The target is acyl carrier protein from Gammaproteobacteria, a small protein that carries growing chains during fatty acid synthesis. The site spans helices and loops where acidic side chains lie beside hydrophobic patches.

Target sequence: MNKNEIITNIKEKIIFEDLELSEWGHELSDIKDDTLLLSEEGLALDSVDVLDIFVGIQKEYGIDLGTITKELMEKHCQSPLTLAELVIDKCGVS

Starting nanobody, numbered sequentially along the chain: QVQLVESGGGLVQAGGSLRLSCAASGSDISDYDMGWYRQAPGKQRELVAVITEGGRIKYADSVEGRSTISSDNAKNTVYLQLSSLKPEDTAVYYCNAVTVSLDGPLERYEYWGQGTQVTVSS

A model of the two together, with the target as the first chain:
């Protein structure tokens, strides 16, 4: 998959669908590539959501992120774009 | 680490109302995503409502418009107000608390109360 396909899949499946964001009052169009995931200016997701996102990424792409830490969260769970970059780095996809 | 005790269940006629309480001890509920689930005999446990530590609220479709979840941090208690009750609402209602530790590896912790029976007669 190319980068744009990964970003789209993260937004639609990993975040919107798997976290059931329609049940929290969101529409898929609320999620842009650079939407902040944890900030109140963005989706205001919490650490429970972050853990679900990383687990979802591991299952979807068959990758092992190792120990999921606060540092990993802070570095990679900023936006769908930064999550896609993590996937590309771990999978070796260009 | 947190202990959860539900109360407020009982027998009620259809169209009636109940307020369920979930008293927590051992930790502050403000550190948790707090939820109510229910399970009827022979069915899977299903979500009723969740209030996150940040204050976001979600209701299951089956109770939307007929339920209100709220918290009282001073009493360390979460409430579920149910109204316009139907026989289909008959179930054991469980309180749930979920958190993720940020000290070291992110680890999910999930705690459940013992449940309180709600029975709605027609």
């Amino acid at each position: 998959m190319n980068k744009n396909e990964i970003i789209t899949n993260i937004k639609e499946k990993i975040i919107f669908e798997d976290l059931e964001l329609s049940e929290w009052g969101h529409e898929l169009s609320d999620i842009k590539d650079d939407t902040l995931l944890l900030s109140e200016e963005g989706l205001a997701l919490d650490s429970v959501d972050v853990l679900d996102i990383f687990v979802g990424i591991q299952k979807e792409y068959g990758i092992d992120l190792g120990t999921i830490t606060k540092e990993l969260m802070e570095k990679h769970c900023q936006s769908p774009l930064t999550l896609a970059e993590l996937v590309i780095d771990k999978c070796g996809v260009s | 680490q947190v202990q959860l005790v539900e109360s407020g269940g009982g027998l009620v006629q259809a169209g009636g109302s109940l307020r369920l309480s979930c008293a927590a001890s051992g930790s502050d509920i403000s550190d948790y995503d707090m939820g109510w689930y229910r399970q009827a005999p022979g069915k899977q446990r299903e979500l009723v409502a969740v209030i996150t530590e940040g204050g976001r609220i979600k209701y299951a479709d089956s109770v939307e418009g007929r339920s209100t979840i709220s918290s009282d941090n001073a009493k360390n208690t979460v409430y579920l107000q149910l109204s316009s009750l139907k026989p289909e609402d008959t179930a054991v209602y469980y309180c749930n608390a979920v958190t993720v530790s940020l000290d070291g590896p992110l680890e999910r912790y999930e705690y459940w109360g013992q449940g309180t029976q709600v029975t709605v007669s027609s």

The binder's CDR2 surrounds target W24 and forms salt bridges with target E20 and D49. Its CDR3 lies against target S47, V48, L51 and the stretch from T67 to K70, while binder D33 and E53 sit near target D46.

Every effect on binding described here, like every structure, is computed rather than measured. Each round mutates the parent sequence, the best design so far, which changes only where stated. Mutated residues always belong to the binder.

Problem: Is predicted binding better after V50->S and R56->I, or not?

Solution: Not. It's far worse. In the parent sequence, both CDR2 residues rest against target W24, and R56 also bonds to target D49 and the A44 backbone. The variant cannot be placed reliably, perhaps because these supports are gone.

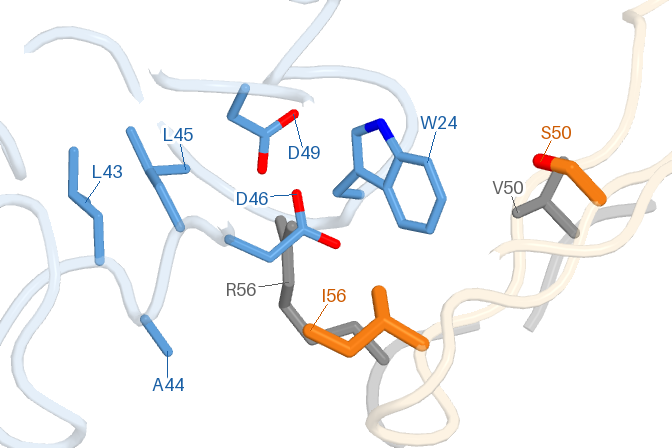
V50->S and R56->I, with old side chains gray and new ones orange, near target W24, A44 and D49 in blue. Only one of the repeated predictions is pictured each time, with dashes for its possible hydrogen bonds; the text goes by what most predictions agree on, which may be fewer bonds.

Problem: Are L102->Q and G104->S likely to make the binder stickier toward the target?

Solution: No, it is predicted to be far less sticky. Both original CDR3 residues only graze the target around K70, and the variant's position is uncertain, so the contacts do not explain the loss.

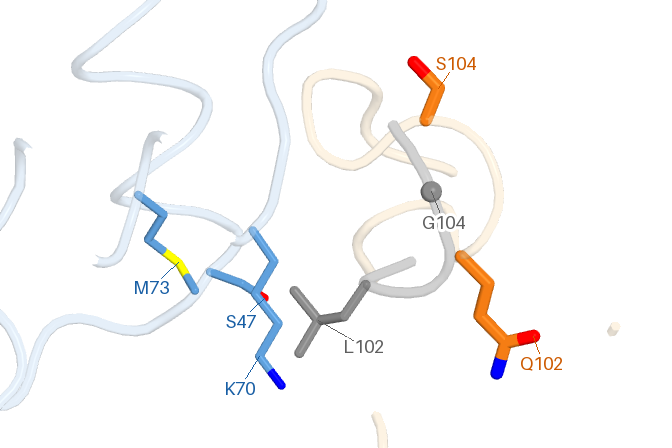
L102->Q and G104->S overlaid on the parent pose, near target S47, K70 and M73.

Problem: Say what K58->F and L102->I do to the interaction with the target.

Solution: They loosen the modelled interaction. In CDR2, F58 still lies against target E23 and W24 but loses lysine's salt bridge to E20. That loss may outweigh the closer contact of binder I102 with target K70.

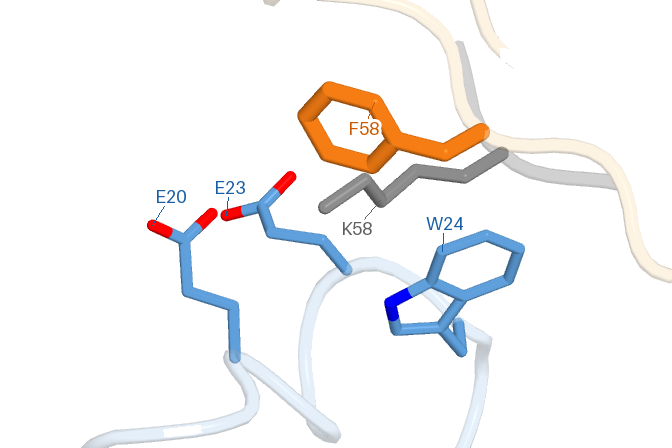
K58->F beside target E20, E23 and W24.

Problem: Briefly: E53->D plus V100->T, and binding?

Solution: They greatly impair predicted binding, leaving no dependable pose. CDR2 position 53, originally near target D46, stays negative, while threonine adds polarity where CDR3's V100 meets target S47, V48 and L51. Either mutation could be responsible.

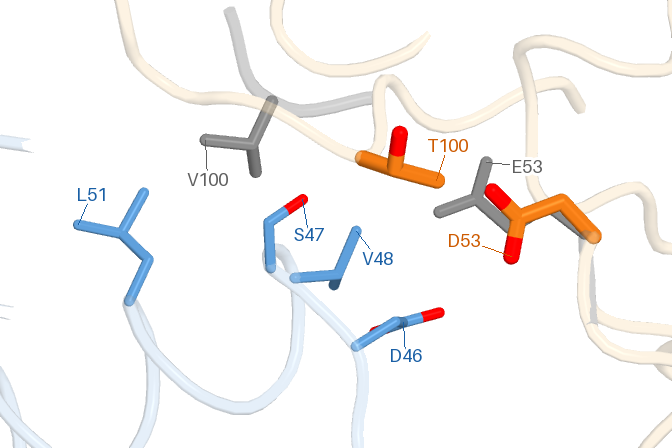
E53->D and V100->T overlaid on the parent pose, near target D46, S47, V48 and L51.

Problem: Is predicted binding better after T52->V and L106->F, or not?

Solution: Not. It's much worse. In the parent sequence, CDR2's T52 touches target W24, and CDR3's L106 lies along target I68 to K70, hydrogen bonding backbone to backbone with I68. The variant has no reliable pose to reveal a cause.

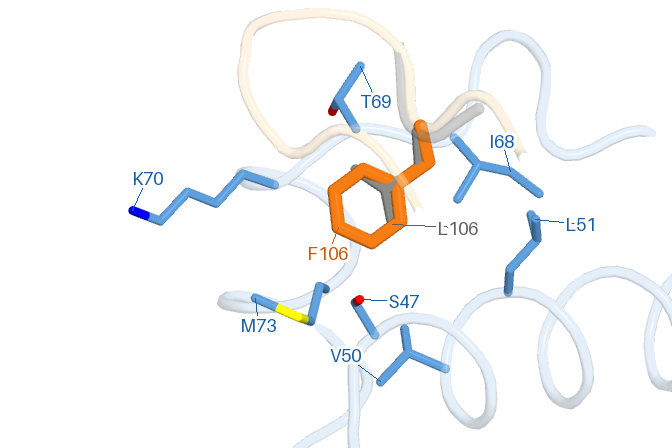
L106->F near target L51, I68 and K70.

Problem: Are R56->G and T99->R likely to make the binder stickier?

Solution: No, it is expected to be less sticky. Glycine gives up R56's contacts with target W24, A44 and D49, whereas CDR3 position 99 only brushes target V48 before and after. Losing R56 seems the likelier cause.

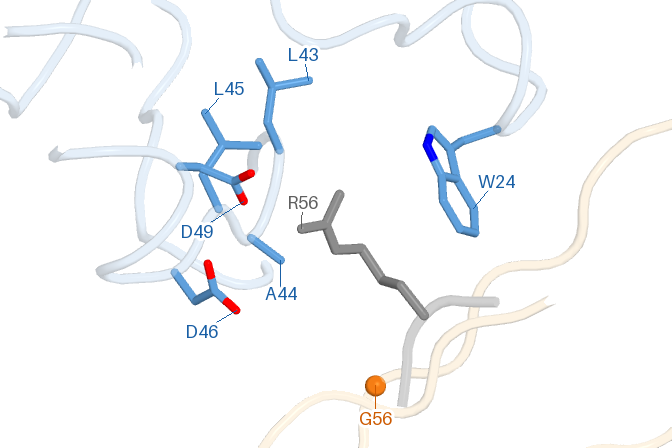
R56->G near target W24, A44 and D49.

Problem: Say what T52->M and L106->S do to the interaction.

Solution: They loosen the predicted interaction severely, and no clear pose emerges. Methionine may crowd target W24, and polar serine may suit the surface around target I68 poorly.

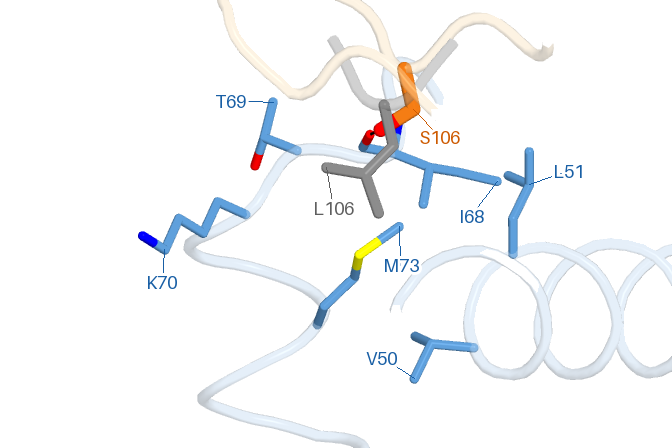
L106->S near target L51, I68 and K70.

Problem: Briefly: L102->I plus R108->I, and binding?

Solution: They sharply impair computed binding. Both original CDR3 residues touch lightly, L102 around target K70 and R108 at target V48 and L51. With the variant's placement uncertain, the contacts offer no explanation.

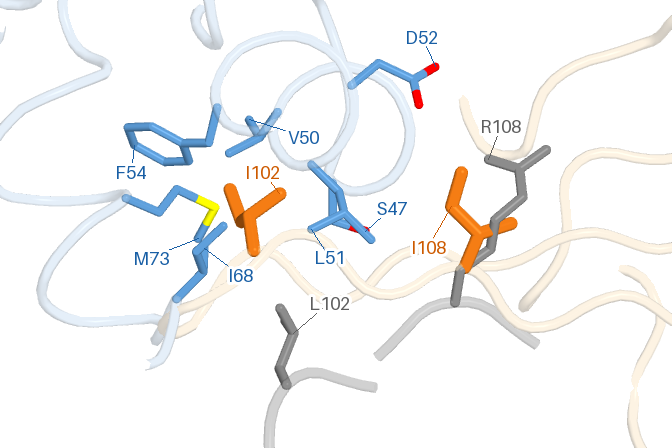
L102->I and R108->I overlaid on the parent pose, near target S47, L51, D52 and M73.

Problem: Is predicted binding better after I57->V and L106->P, or not?

Solution: Not. It's far worse, with no trustworthy pose. CDR2's I57 only skims target W24. Proline restricts the backbone and lacks an amide hydrogen, so it may disrupt the pairing of position 106 with target I68.

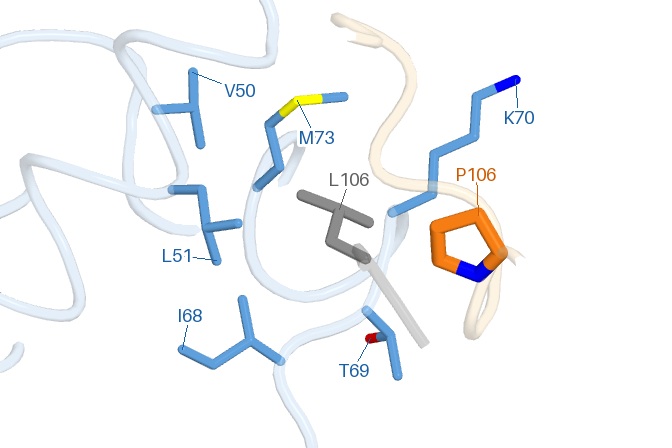
L106->P overlaid on the parent pose, near target I68, T69 and K70.

Problem: Are D33->R and V98->Y likely to make the binder stickier?

Solution: Yes, it is predicted to be stickier, and this becomes the parent sequence. In CDR1, R33 replaces a like-charge encounter with salt bridges to target D46 and D49, and also touches V48. CDR3's Y98 keeps valine's contact with target V48, while binder E53 and the V100 backbone gain hydrogen bonds to target S47. The charge reversal plausibly helps, though it is not tested alone.

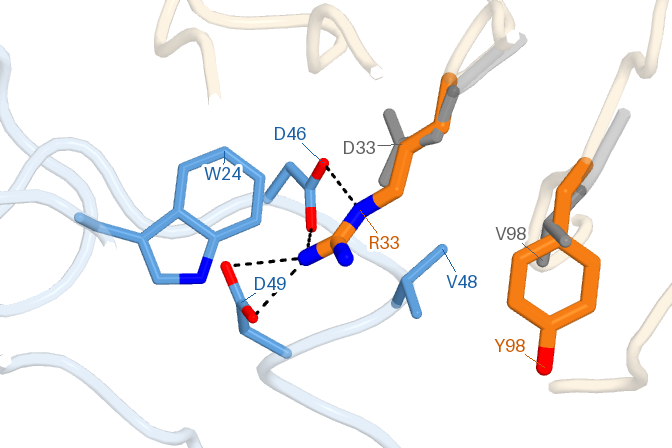
D33->R and V98->Y near target D46, V48 and D49.

Problem: Say what V50->Y and R108->K do to the interaction.

Solution: They greatly loosen the modelled interaction, leaving the pose unresolved. Tyrosine may be too bulky beside target W24. Binder R108 now touches target L51 and forms a salt bridge with D52, an arrangement lysine may not reproduce.

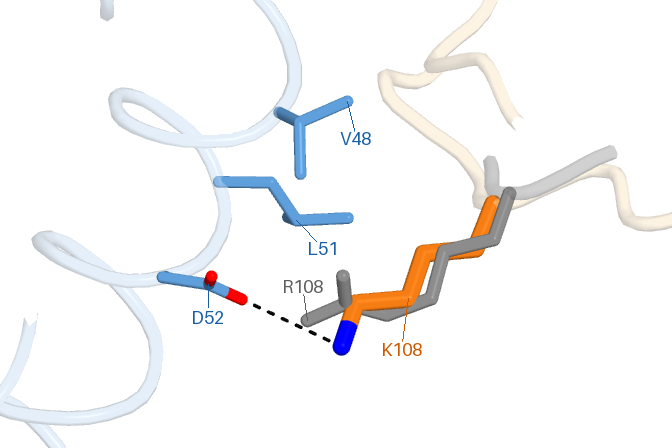
R108->K near target V48, L51 and D52.

Problem: Briefly: R33->N plus E53->H, and binding?

Solution: They badly impair predicted binding. N33 hydrogen bonds to target D46 but loses the salt bridges and V48 contact. H53 hardly reaches target D46 and drops the hydrogen bond to S47. Neutral asparagine is probably a poorer partner for this acidic patch.

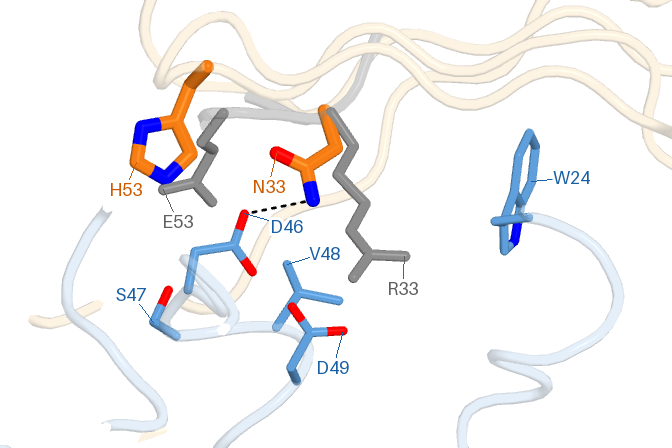
R33->N and E53->H near target D46, S47 and D49.

Problem: Is predicted binding better after Y98->W and V100->S, or not?

Solution: Not better; about unchanged, so the parent sequence stays. W98 still meets target V48, while S100 loses that contact but keeps target S47 and L51. Binder T52 and E53 gain contacts around target D46, perhaps offsetting those that binder P105 and L106 lose along target T67 to T69.

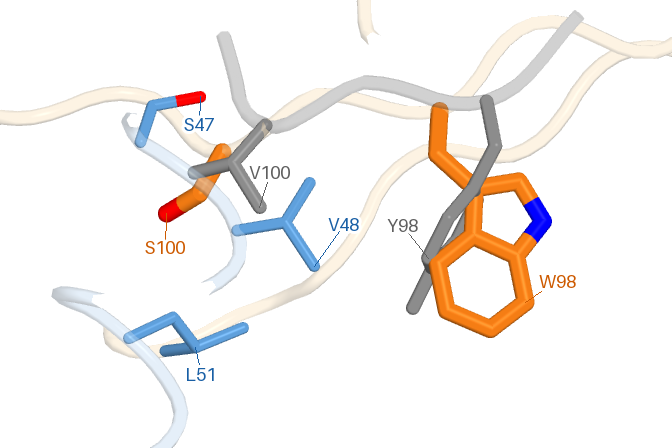
Y98->W and V100->S near target S47, V48 and L51.

Problem: Are L106->F and R108->P likely to make the binder stickier?

Solution: No, it is expected to be less sticky. F106 keeps the backbone bond and additionally reaches target V50, L51, K70 and M73, but P108 loses arginine's hold on target L51 and D52. The wider contact apparently does not compensate.

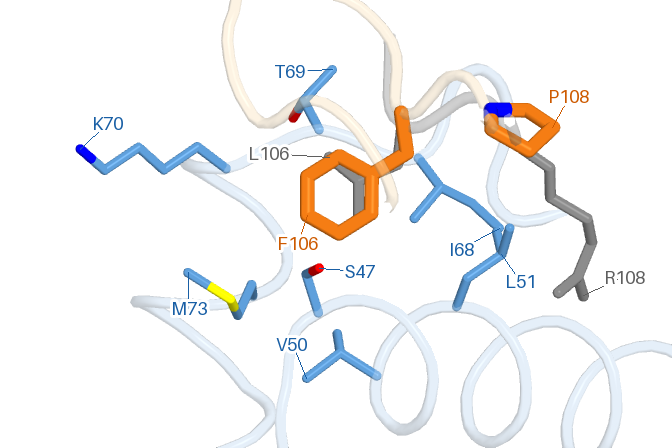
L106->F and R108->P near target V50, L51, I68 and M73.

Problem: Say what R33->K and R56->Q do to the interaction.

Solution: They loosen the computed interaction drastically, and the binder has no settled placement. Both arginines pair with target D49 in the parent sequence. Glutamine is uncharged, and lysine may not span target D46 and D49 as arginine's broad tip does.

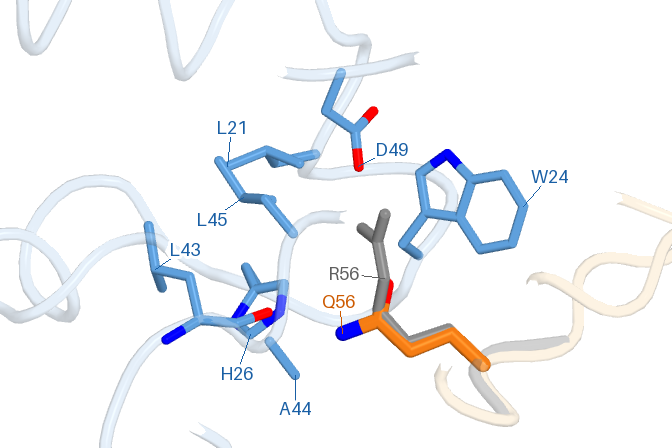
R56->Q overlaid on the parent pose, near target W24, A44 and D49.

Problem: Briefly: T99->I plus G104->E, and binding?

Solution: They impair predicted binding. Position 99 remains peripheral, while E104 settles against target T69. Binder L102 and R56 gain contacts, but E53, P105 and L106 lose links to target S47, T67 and I68, respectively. Replacing flexible glycine may reshape CDR3.

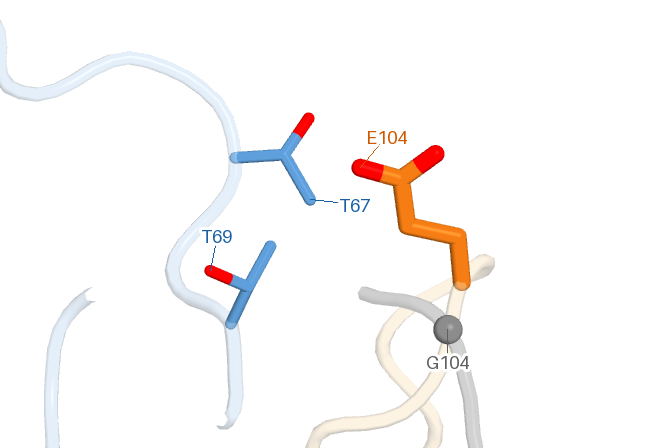
G104->E near target T67 and T69.

Problem: Is predicted binding better after K58->R and L106->A, or not?

Solution: Better, yes, and both mutations join the parent sequence. R58 keeps the salt bridge to target E20 and contact with E23 and W24, though the E23 salt bridge goes. A106 retains the backbone bond to target I68 and trades T69 for L51, while binder L102 closes onto target T69 and K70. Small alanine may let the loop settle, though R58 could contribute too.

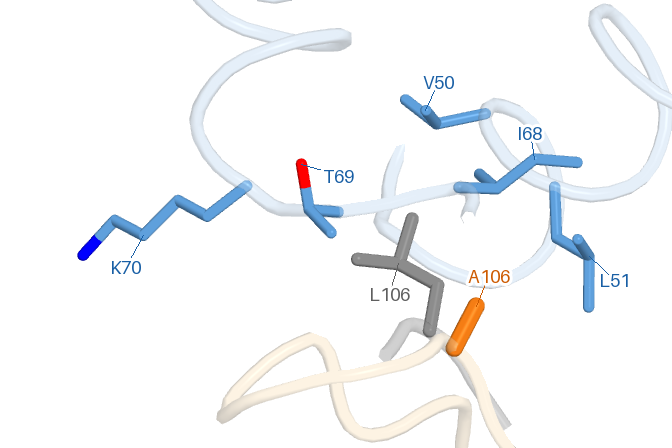
L106->A near target L51, I68 and T69.

Problem: Are E53->D and R58->Y likely to make the binder stickier?

Solution: No, it is predicted to be far less sticky. D53 leaves a negative charge beside target D46. Y58 stays against target E23 and W24 but loses the E20 salt bridge, again suggesting that a ring cannot replace positive charge here.

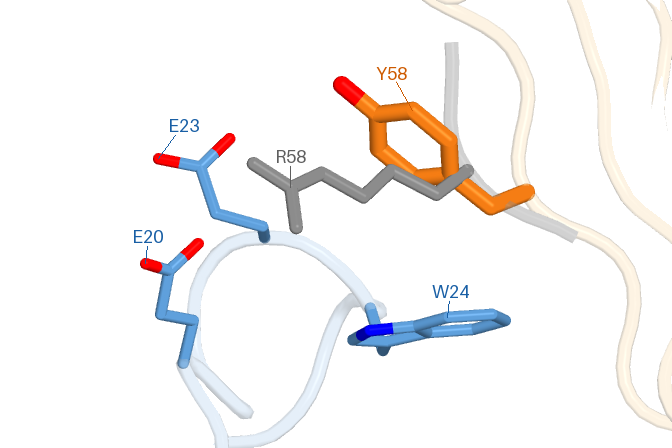
R58->Y beside target E20, E23 and W24.

Problem: Say what V50->L and E53->S do to the interaction.

Solution: They tighten the predicted interaction and enter the parent sequence. L50 keeps contact with target W24, S53 makes no lasting contact, and binder L102 gains target S47, although R33 sits less snugly against target D46. Relieving repulsion with D46, fitting W24 better, or both may explain the gain.

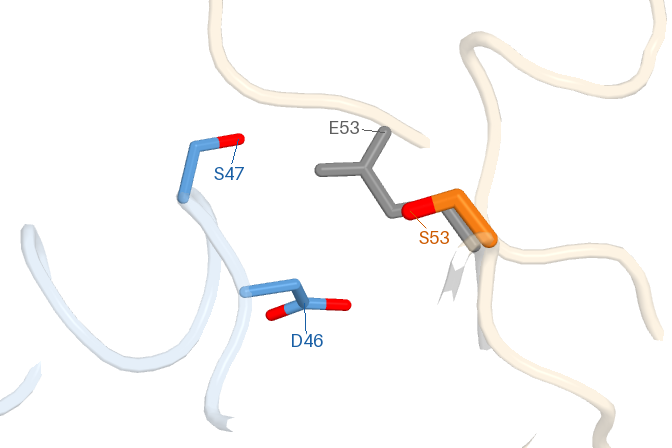
E53->S near target D46 and S47.

The best design carries D33->R, V50->L, E53->S, K58->R, V98->Y and L106->A. It is predicted to bind far better than the start, with a confidently modelled interface.

Final sequence: QVQLVESGGGLVQAGGSLRLSCAASGSDISDYRMGWYRQAPGKQRELVALITSGGRIRYADSVEGRSTISSDNAKNTVYLQLSSLKPEDTAVYYCNAYTVSLDGPAERYEYWGQGTQVTVSS

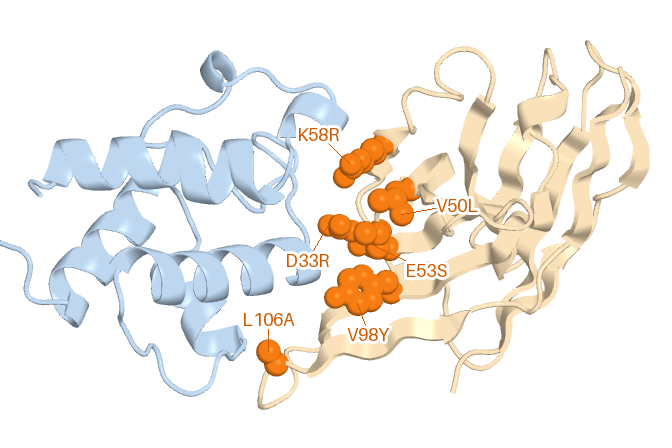
The final complex, with the target pale blue, the binder pale orange and mutated side chains as orange spheres.

The predictions favor positive charge facing this target's acids: binder R33 at target D46 and D49, R56 at D49, and R58 at E20. They also favor binder L50 and T52 against target W24, with small, neutral serine at binder position 53.

In CDR3, they favor an aromatic residue at 98 against target V48, a compact residue at 100 whose backbone bonds to target S47, and alanine at 106 paired with target I68. Binder L102, P105 and R108 complete the contact, with G104 retained in the loop. Because mutations come in pairs, each individual preference is an inference.

The predictions argue against acids beside target D46, aromatic rings at binder positions 50 and 58, proline at 106 or 108, and replacing binder R33, R56 or R108.